# Tuning a helical minibinder against an AraC/XylS-type domain

An arginine on the target's last helix is the landmark of this site, with an acidic loop edge on one side and a stretch of leucines and valines on the other. The target is an HTH AraC/XylS-type domain-containing protein from Mesorhizobium, and the binder is a 90-residue minibinder. Every structure here is computed, and every rise, fall or tie is an estimate rather than a measurement.

Target sequence: MQMAIGEAHKLDEAGSRRVGESLIQLVNGLIQAKPMAPEFRRSPLEALRERIVAYIDANLARSSLSAEDIARHMGCSRRYLHRAFEGEGATLERFVWHRRLERSKEELLSPARASASISEIAFAWRINSSAHFSRAFKSRYDVAPRELRERLRAVVH

Starting binder: SADELEERLERLERQEKRLVKQIRAVYKKIKATERRIRRLKSSSSSSSSSSKALAKAKAKLAALAKQYRELAHKFIDVIAQQRAVARALA

The two are predicted to dock like this:
Amino acid sequence: MQMAIGEAHKLDEAGSRRVGESLIQLVNGLIQAKPMAPEFRRSPLEALRERIVAYIDANLARSSLSAEDIARHMGCSRRYLHRAFEGEGATLERFVWHRRLERSKEELLSPARASASISEIAFAWRINSSAHFSRAFKSRYDVAPRELRERLRAVVH
Amino acid sequence: SADELEERLERLERQEKRLVKQIRAVYKKIKATERRIRRLKSSSSSSSSSSKALAKAKAKLAALAKQYRELAHKFIDVIAQQRAVARALA
């Protein structure tokens, strides 16, 4: 996407500005803009952030997931990666940690995973300390993961 | 006040009982659907209608598993609230 329809005539003003960034923004906005409201226009950082979140979610169980790995796959610097992510209210590393903890909770709640140990579930999401996992889980959800599992098992049996 | 906390605890206990019934009901349907899937796989099911029945049962299992997880999330939340109220009453 190289040229925005509505803003193409402004290319000659490029002498004092970053024309490439403006054109990418306008093209992305026009391609994505099907509705009546301006809130559907997206900046290049917002578009990049959506790609970053999708990549994180698809690779969350991989031990190699890191800021370096993400930046490489996004084709950007680590500094630009973190800038794109600052709008989430947490660092990239905290976001990944929180998503892994949430996925571990979802696994504990899954009837298909009833036979997996607490440690196996935590490790599947790259949480390598059972003690750290249990403390973080209880701190966030106000119930220990073992207790949660035992109470659900009692309900169904 | 202590009276308000006790009333809240009673409401939470009623909520828990309703959730327990709902979780048991969904769990029974999950187990029945799992048995149906096993039966469909163990028959010589190369026909188009057998393949459709298996796909439908798998879709039903996925929907039931989602319902179970949603109820389980509510169950955790109710337990956490009960504990907070119990601590405040102590």
């Amino acid at each position: 996407m190289q040229m925005a329809i509505g803003e193409a005539h402004k290319l000659d003003e490029a002498g004092s500005r970053r024309v490439g960034e403006s054109l990418i923004q306008l093209v992305n906005g026009l391609i994505q803009a099907k509705p009546m409201a301006p809130e559907f226009r997206r900046s290049p950082l917002e578009a990049l952030r959506e790609r970053i979140v999708a990549y994180i979610d698809a690779n969350l169980a991989r031990s190699s997931l890191s800021a370096e790995d993400i930046a490489r796959h996004m084709g950007c610097s680590r500094r630009y990666l973190h800038r794109a992510f600052e709008g989430e209210g947490a660092t990239l590393e905290r976001f990944v940690w929180h998503r892994r903890l949430e996925r571990s909770k979802e696994e504990l709640l899954s009837p298909a995973r009833a036979s997996a140990s607490i440690s196996e579930i935590a490790f599947a999401w790259r949480i390598n300390s059972s003690a750290h996992f249990s403390r973080a889980f209880k701190s966030r959800y106000d119930v220990a993961p073992r207790e949660l599992r035992e109470r659900l098992r009692a309900v169904v049996h | 006040s202590a009276d308000e906390l006790e009333e809240r605890l009673e409401r939470l206990e009623r909520q828990e009982k309703r959730l327990v019934k709902q979780i048991r009901a969904v769990y029974k349907k999950i187990k029945a659907t799992e048995r149906r899937i096993r039966r469909l796989k163990s028959s010589s099911s190369s026909s188009s209608s057998s393949s459709k029945a298996l796909a439908k049962a798998k879709a039903k299992l996925a929907a039931l598993a989602k319902q179970y997880r949603e109820l389980a999330h509510k169950f955790i939340d109710v337990i956490a609230q009960q504990r907070a109220v119990a601590r405040a009453l102590a």

The binder's first helix lies against the target's Val155 and Val156 and offers a glutamate to that arginine, Arg151. Its second helix runs from the target's Pro111, across Leu109 and Leu152, to Asp142 and Glu147. Each mutant is made from the running best and compared with it, beginning with the starting design.

## Y68V

The binder's Tyr68, on the second helix, rests against the target's Pro111. With valine there, predicted affinity is far lower, and the change is dropped. The model finds no reliable way to dock this mutant. Aromatic rings stack well on proline, and a short, branched valine probably cannot reach it.

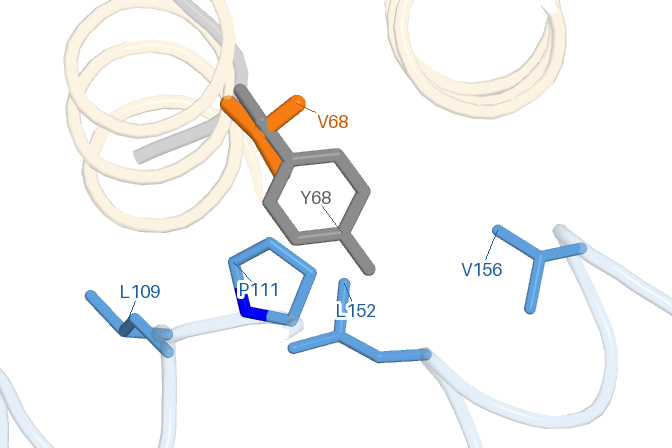
Y68V laid onto the earlier pose near the target's Leu109, Pro111, Leu152 and Val156, with the old side chain gray, the new one orange and target residues blue. Each close-up shows one of several predicted models, with close polar atoms joined by dashes; some don't hold up in repeat predictions, and the text doesn't count them.

## R83Y

Farther along that helix, the binder's Arg83 forms a salt bridge with the target's Glu147 but sits close to the like charge of Arg151. Tyrosine leaves predicted affinity about the same, so the starting design stays. Tyr83 lies against Glu147 and hydrogen-bonds to both target residues, while the binder's Arg69 picks up a salt bridge to the target's Glu106. Losing an attraction and a repulsion together may roughly cancel.

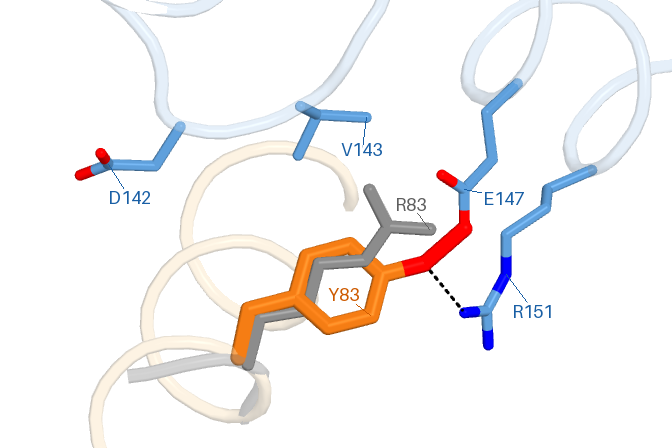
R83Y with the old binder laid onto the new pose, beside the target's Asp142, Val143, Glu147 and Arg151.

## R69M and R83E

This mutant changes two binder arginines: Arg69, which leans on the target's Ser110, and Arg83, which bridges to Glu147. Predicted affinity is higher, and the pair becomes the running best.

Met69 spreads across the target's Glu106, Leu109 and Ser110. Glu83 only grazes Asp142, and the binder's Ile76 gains contact with the target's Val143. Methionine may cover the leucine better, and removing a positive charge near Arg151 may help, but the two effects cannot be separated here.

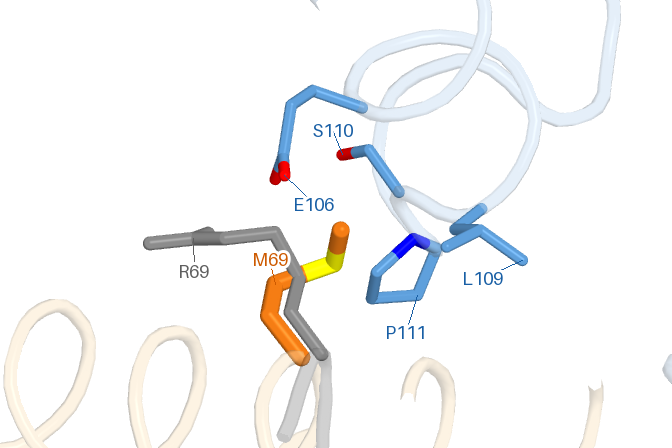
R69M beside the target's Glu106, Leu109, Ser110 and Pro111.

## I79H

The binder's Ile79, on the second helix, packs against the target's Arg151. By the model, a histidine here is less likely to bind, and isoleucine stays. His79 touches Val143 and Arg151 and hydrogen-bonds to Glu147 and Arg151, so the contacts alone do not explain the loss. Perhaps those bonds fail to repay the cost of taking a polar ring out of water.

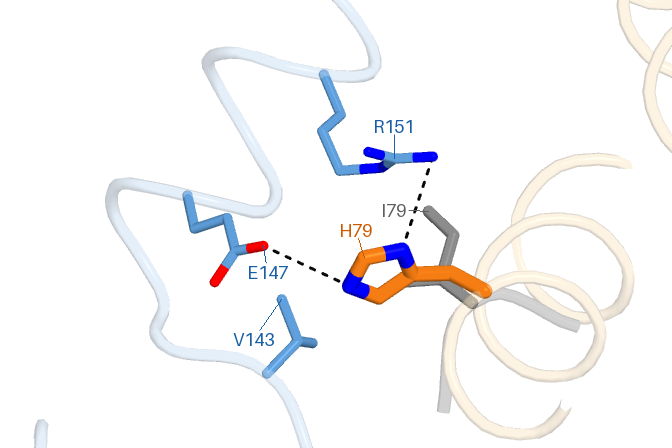
I79H near the target's Val143, Glu147 and Arg151.

## E83K

The binder's Glu83, which scarcely reaches the target's Asp142, now becomes lysine. Predicted affinity rises, making this the running best. Lys83 restores the salt bridge to Glu147 and lies along Val143. On the first helix, Tyr27 gains contact with the target's Pro111, while Arg24 stops packing on Val155. The likely benefit is that a nearly idle acid beside two target acids gives way to a group that pairs with one.

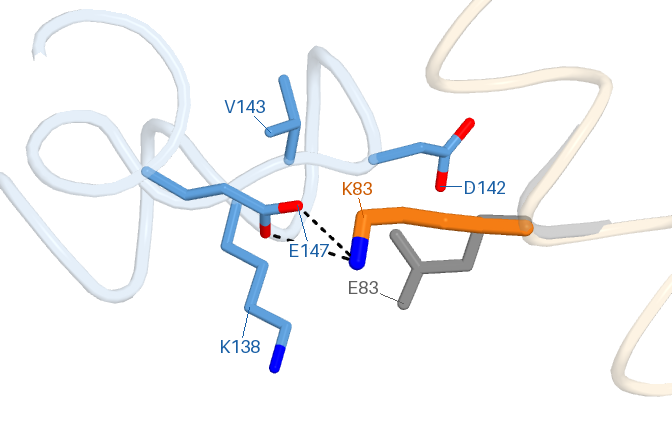
E83K among the target's Lys138, Asp142, Val143 and Glu147.

## Y68I

Here isoleucine replaces the binder's Tyr68, the ring against the target's Pro111. The mutant is far less likely to bind, by the model, and is set aside. As with valine, no convincing pose emerges. Hydrophobic character alone seems insufficient, and the reach or flat face of the ring probably matters.

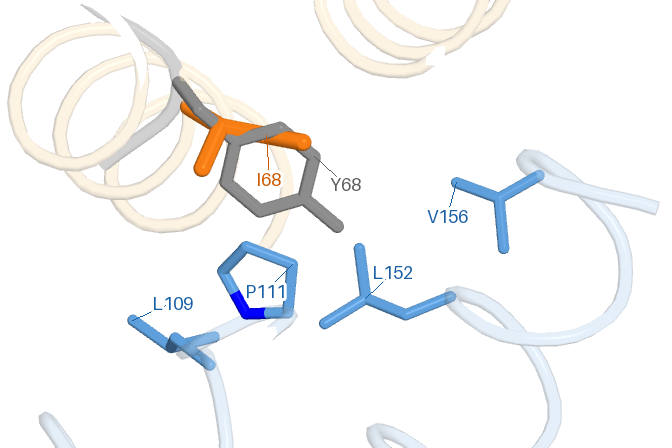
Y68I laid onto the earlier pose, near the target's Leu109, Pro111, Leu152 and Val156.

## I30V and Y68F

Two binder residues near the target's Pro111 change together: Ile30 on the first helix, which just brushes it, and Tyr68, which packs against it. Predicted affinity is lower, and neither change is kept.

Val30 has no lasting contact with the target. Phe68 touches Pro111, Leu152 and Val156, and the binder's His73 gains a hydrogen bond to Lys105. However, the binder's Ile76 loses Phe137 and Tyr141, and Lys83 loses Val143. The survival of the pose fits a need for a ring at 68, but the decline could come from either the missing hydroxyl or the smaller residue at 30.

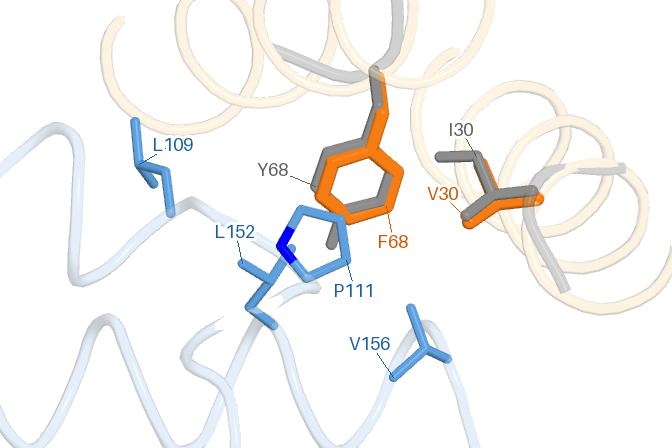
Y68F and I30V near the target's Leu109, Pro111, Leu152 and Val156.

## Y27H

The binder's Tyr27 spans the target's Pro111 and Val156. Histidine makes no real difference to predicted affinity, and tyrosine is retained. His27 keeps only the Val156 contact; around the target's Val155, the binder's Arg24 regains its packing and Phe75 lets go. This position's contact with the proline appears dispensable.

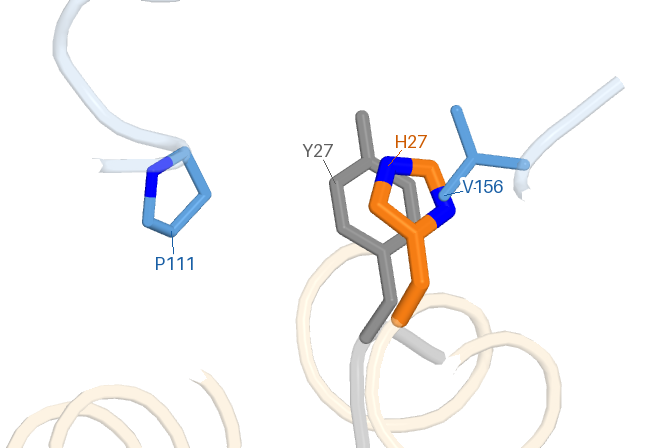
Y27H beside the target's Pro111 and Val156.

## I23Y and R24E

These first-helix neighbors both meet the target's Val155, Ile23 by packing and Arg24 through a hydrogen bond to its backbone. With tyrosine and glutamate in their places, predicted affinity drops sharply, and the pair is discarded. The model cannot place the binder with confidence. Tyrosine may crowd the valine, and glutamate cannot donate a hydrogen bond to a backbone carbonyl; either or both could be responsible.

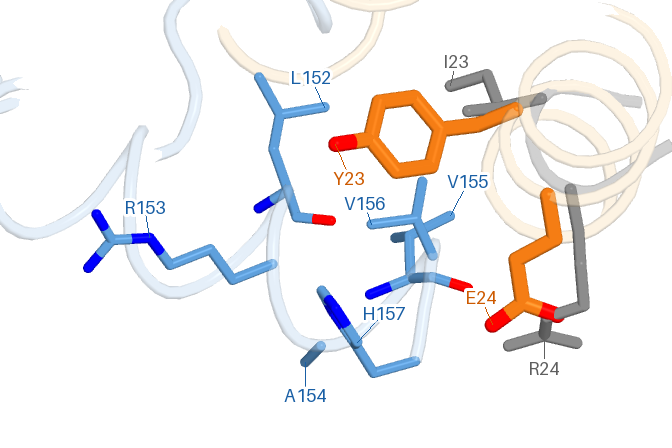
I23Y and R24E laid onto the earlier pose, beside the target's Leu152, Arg153, Ala154, Val155, Val156 and His157.

## M69N

The binder's Met69 covers the target's Glu106, Leu109 and Ser110. Asparagine gives a lower predicted affinity, so methionine remains. Asn69 makes only a glancing contact with Glu106. It is probably too short and polar to cover the leucine.

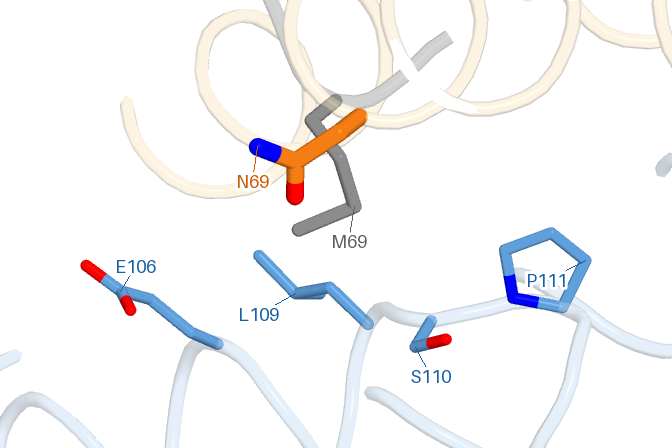
M69N beside the target's Glu106, Leu109, Ser110 and Pro111.

## R24K and F75I

The binder's Arg24 bonds to the backbone of the target's Val155, while Phe75, on the second helix, lies across Arg151, Leu152 and Val155. Changing them to lysine and isoleucine makes binding less likely, by the model, and the running best stands.

Lys24 packs on Val155 without the hydrogen bond, Ile75 reaches only Leu152, and the binder's Val20 loses Val155. The binder's Gln82 gains a hydrogen bond to Arg151, but Lys83 now sits near that positive charge. Both changes thin the contacts with the target's last helix, so neither can be singled out.

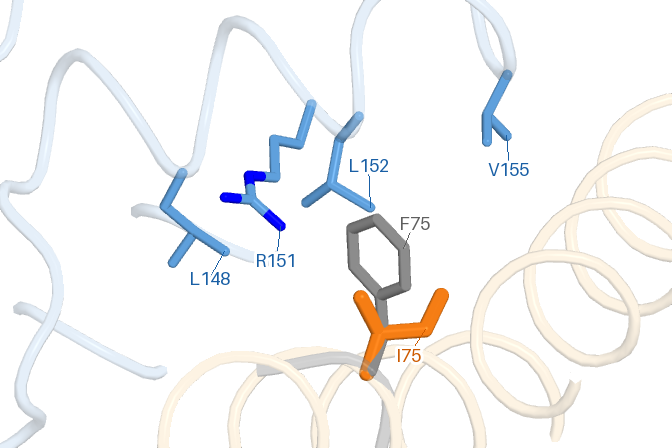
F75I near the target's Leu148, Arg151, Leu152 and Val155.

## F75Q

This time the binder's Phe75, the ring over the target's Arg151, Leu152 and Val155, changes alone. Predicted affinity is lower with glutamine, which is not carried forward. Gln75 only skims Arg151 and Leu152, and again the binder's Gln82 bonds to Arg151 while Lys83 comes close to it. A broad nonpolar ring likely fits this surface better than a slim polar chain.

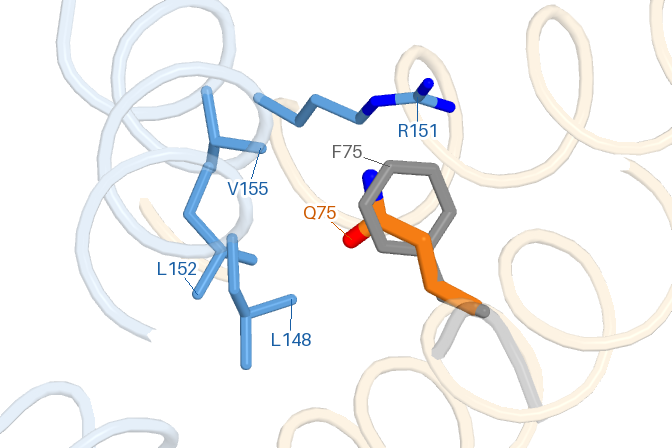
F75Q near the target's Leu148, Arg151, Leu152 and Val155.

## M69R and K83H

The binder's Met69, lying over the target's Glu106, Leu109 and Ser110, reverts to arginine. Lys83, which touches Val143 and pairs with Glu147, becomes histidine. The result is a lower predicted affinity, and both changes are dropped.

Arg69 trades the packing for a salt bridge to Glu106, and His83 hydrogen-bonds to Glu147 and the Asp142 backbone. The binder's Ala80 and Arg87 also engage Asp142, and Arg24 packs on Val155, but Ile76 loses Lys105 and Tyr141. Uncovering Leu109 is a plausible cost, as with asparagine at 69, though histidine's share is unknown.

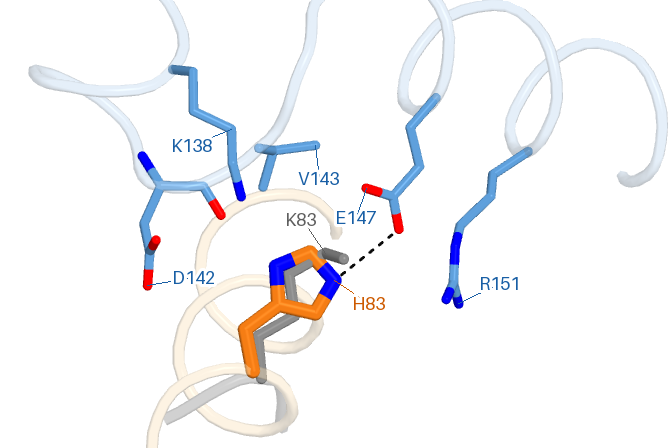
K83H among the target's Lys138, Asp142, Val143, Glu147 and Arg151.

## I76W

Midway along the binding face, the binder's Ile76 nestles among the target's Lys105, Phe137, Tyr141, Val143 and Leu148. The tryptophan mutant is less likely to bind, by the model, so isoleucine stays. Trp76 keeps Val143 and Leu148 but exchanges the others for Leu109 and Arg151, and the binder's Ile79 loses Val143. The indole seems too bulky to settle into the same hollow.

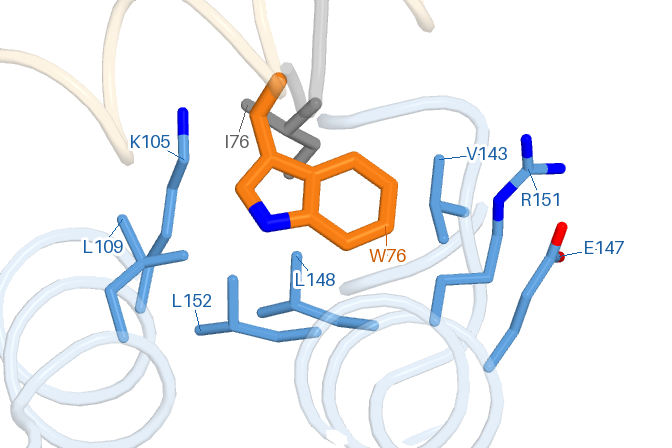
I76W among the target's Lys105, Leu109, Val143, Glu147, Leu148, Arg151 and Leu152.

## R24F

Phenylalanine now replaces the binder's Arg24, the hydrogen-bond partner of the target's Val155 backbone. Predicted affinity is much lower, and the change is rejected. The pose shifts, Phe24 hardly touches Val156, and the binder's Phe75 comes off Val155. Arginine probably anchors this end by capping the target's helix, which a phenyl ring cannot do.

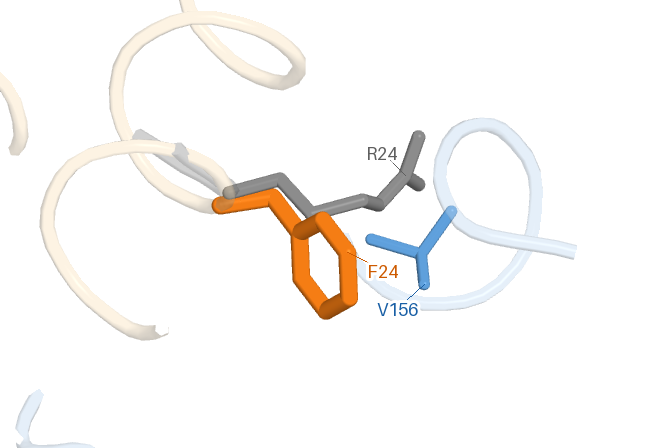
R24F with the old binder laid onto the new pose, beside the target's Val156.

## E16D and F75E

Both of these binder residues meet the target's Arg151: Glu16 through a salt bridge from the first helix, and Phe75 through packing that extends to Leu152 and Val155. With aspartate and glutamate, predicted affinity falls, and the running best is unchanged.

Each new acid makes only marginal contact with Arg151. The binder's Gln82 bonds to it and Arg24 packs on Val155, while Ile76 loses Phe137. Aspartate may be too short for the bridge, and glutamate is a poor cover for nonpolar residues, but their costs are not resolved separately.

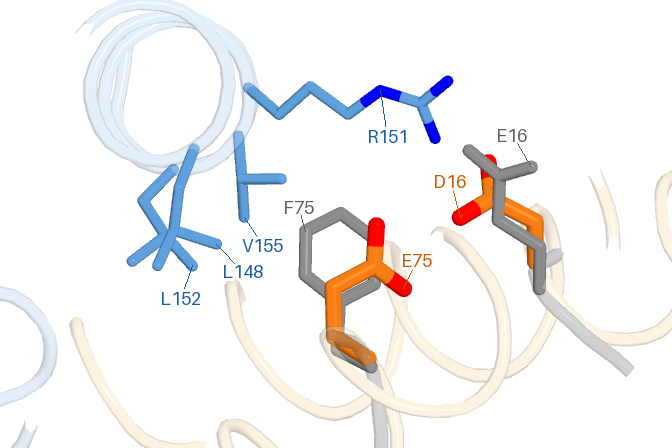
F75E and E16D near the target's Leu148, Arg151, Leu152 and Val155.

## K83N

The binder's Lys83, against the target's Val143 and paired with Glu147, changes to asparagine. By the model this mutant is more likely to bind, and it becomes the running best.

Asn83 hydrogen-bonds to Glu147 and the Asp142 backbone. The binder's Gln82 bonds to Arg151, His73 gains Glu106 and Ile76 gains Leu109, while Met69 loses Glu106 and Ile76 loses Tyr141. A small neutral amide may satisfy the acidic edge without bringing positive charge near Arg151. Histidine made the same two bonds in a mutant that fared worse, but it is larger and came with M69R.

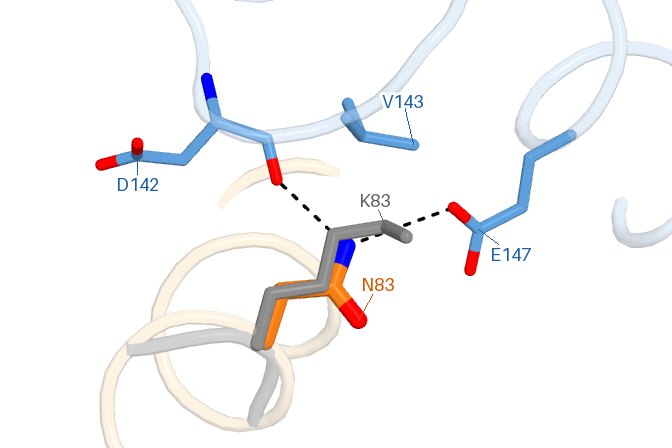
K83N with the old binder laid onto the new pose, beside the target's Asp142, Val143 and Glu147.

## The final design

The overall best differs from the start by R69M and R83N. Its predicted affinity is far higher, and its interface is modelled with confidence.

Final binder: SADELEERLERLERQEKRLVKQIRAVYKKIKATERRIRRLKSSSSSSSSSSKALAKAKAKLAALAKQYMELAHKFIDVIAQQNAVARALA

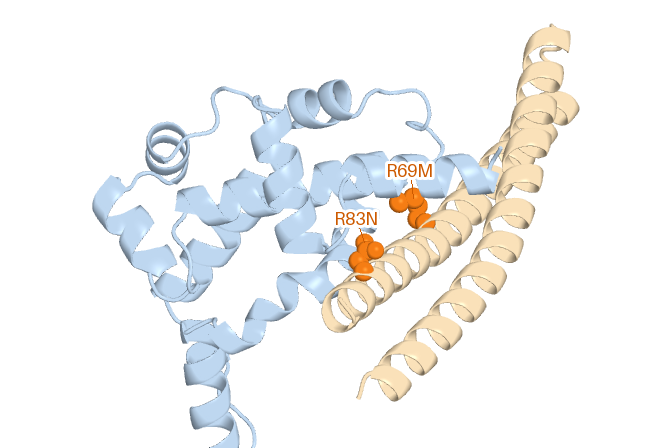
The whole final complex, with the target pale blue, the binder pale orange and the side chains that differ from the start as orange spheres.

## What this target wants

The predictions favor a well-fitted nonpolar core on the binder's second helix: tyrosine at 68 against the target's Pro111, methionine at 69 over Leu109, phenylalanine at 75 across Arg151, Leu152 and Val155, and isoleucines at 76 and 79 near Val143. On the first helix they favor arginine at 24 for the Val155 backbone, while 27 accepts tyrosine or histidine. The binder's Glu16 and Ile23 are sensible to keep, though neither was changed alone. At 83, asparagine bonding to the target's Asp142 backbone and Glu147 is preferred to lysine, and lysine to glutamate.

The predictions argue against branched aliphatic residues at 68, short polar ones at 69, polar ones at 75 or 79, tryptophan at 76 and phenylalanine at 24. Extra hydrogen bonds are no guarantee of higher predicted affinity, especially when packing is lost to make them.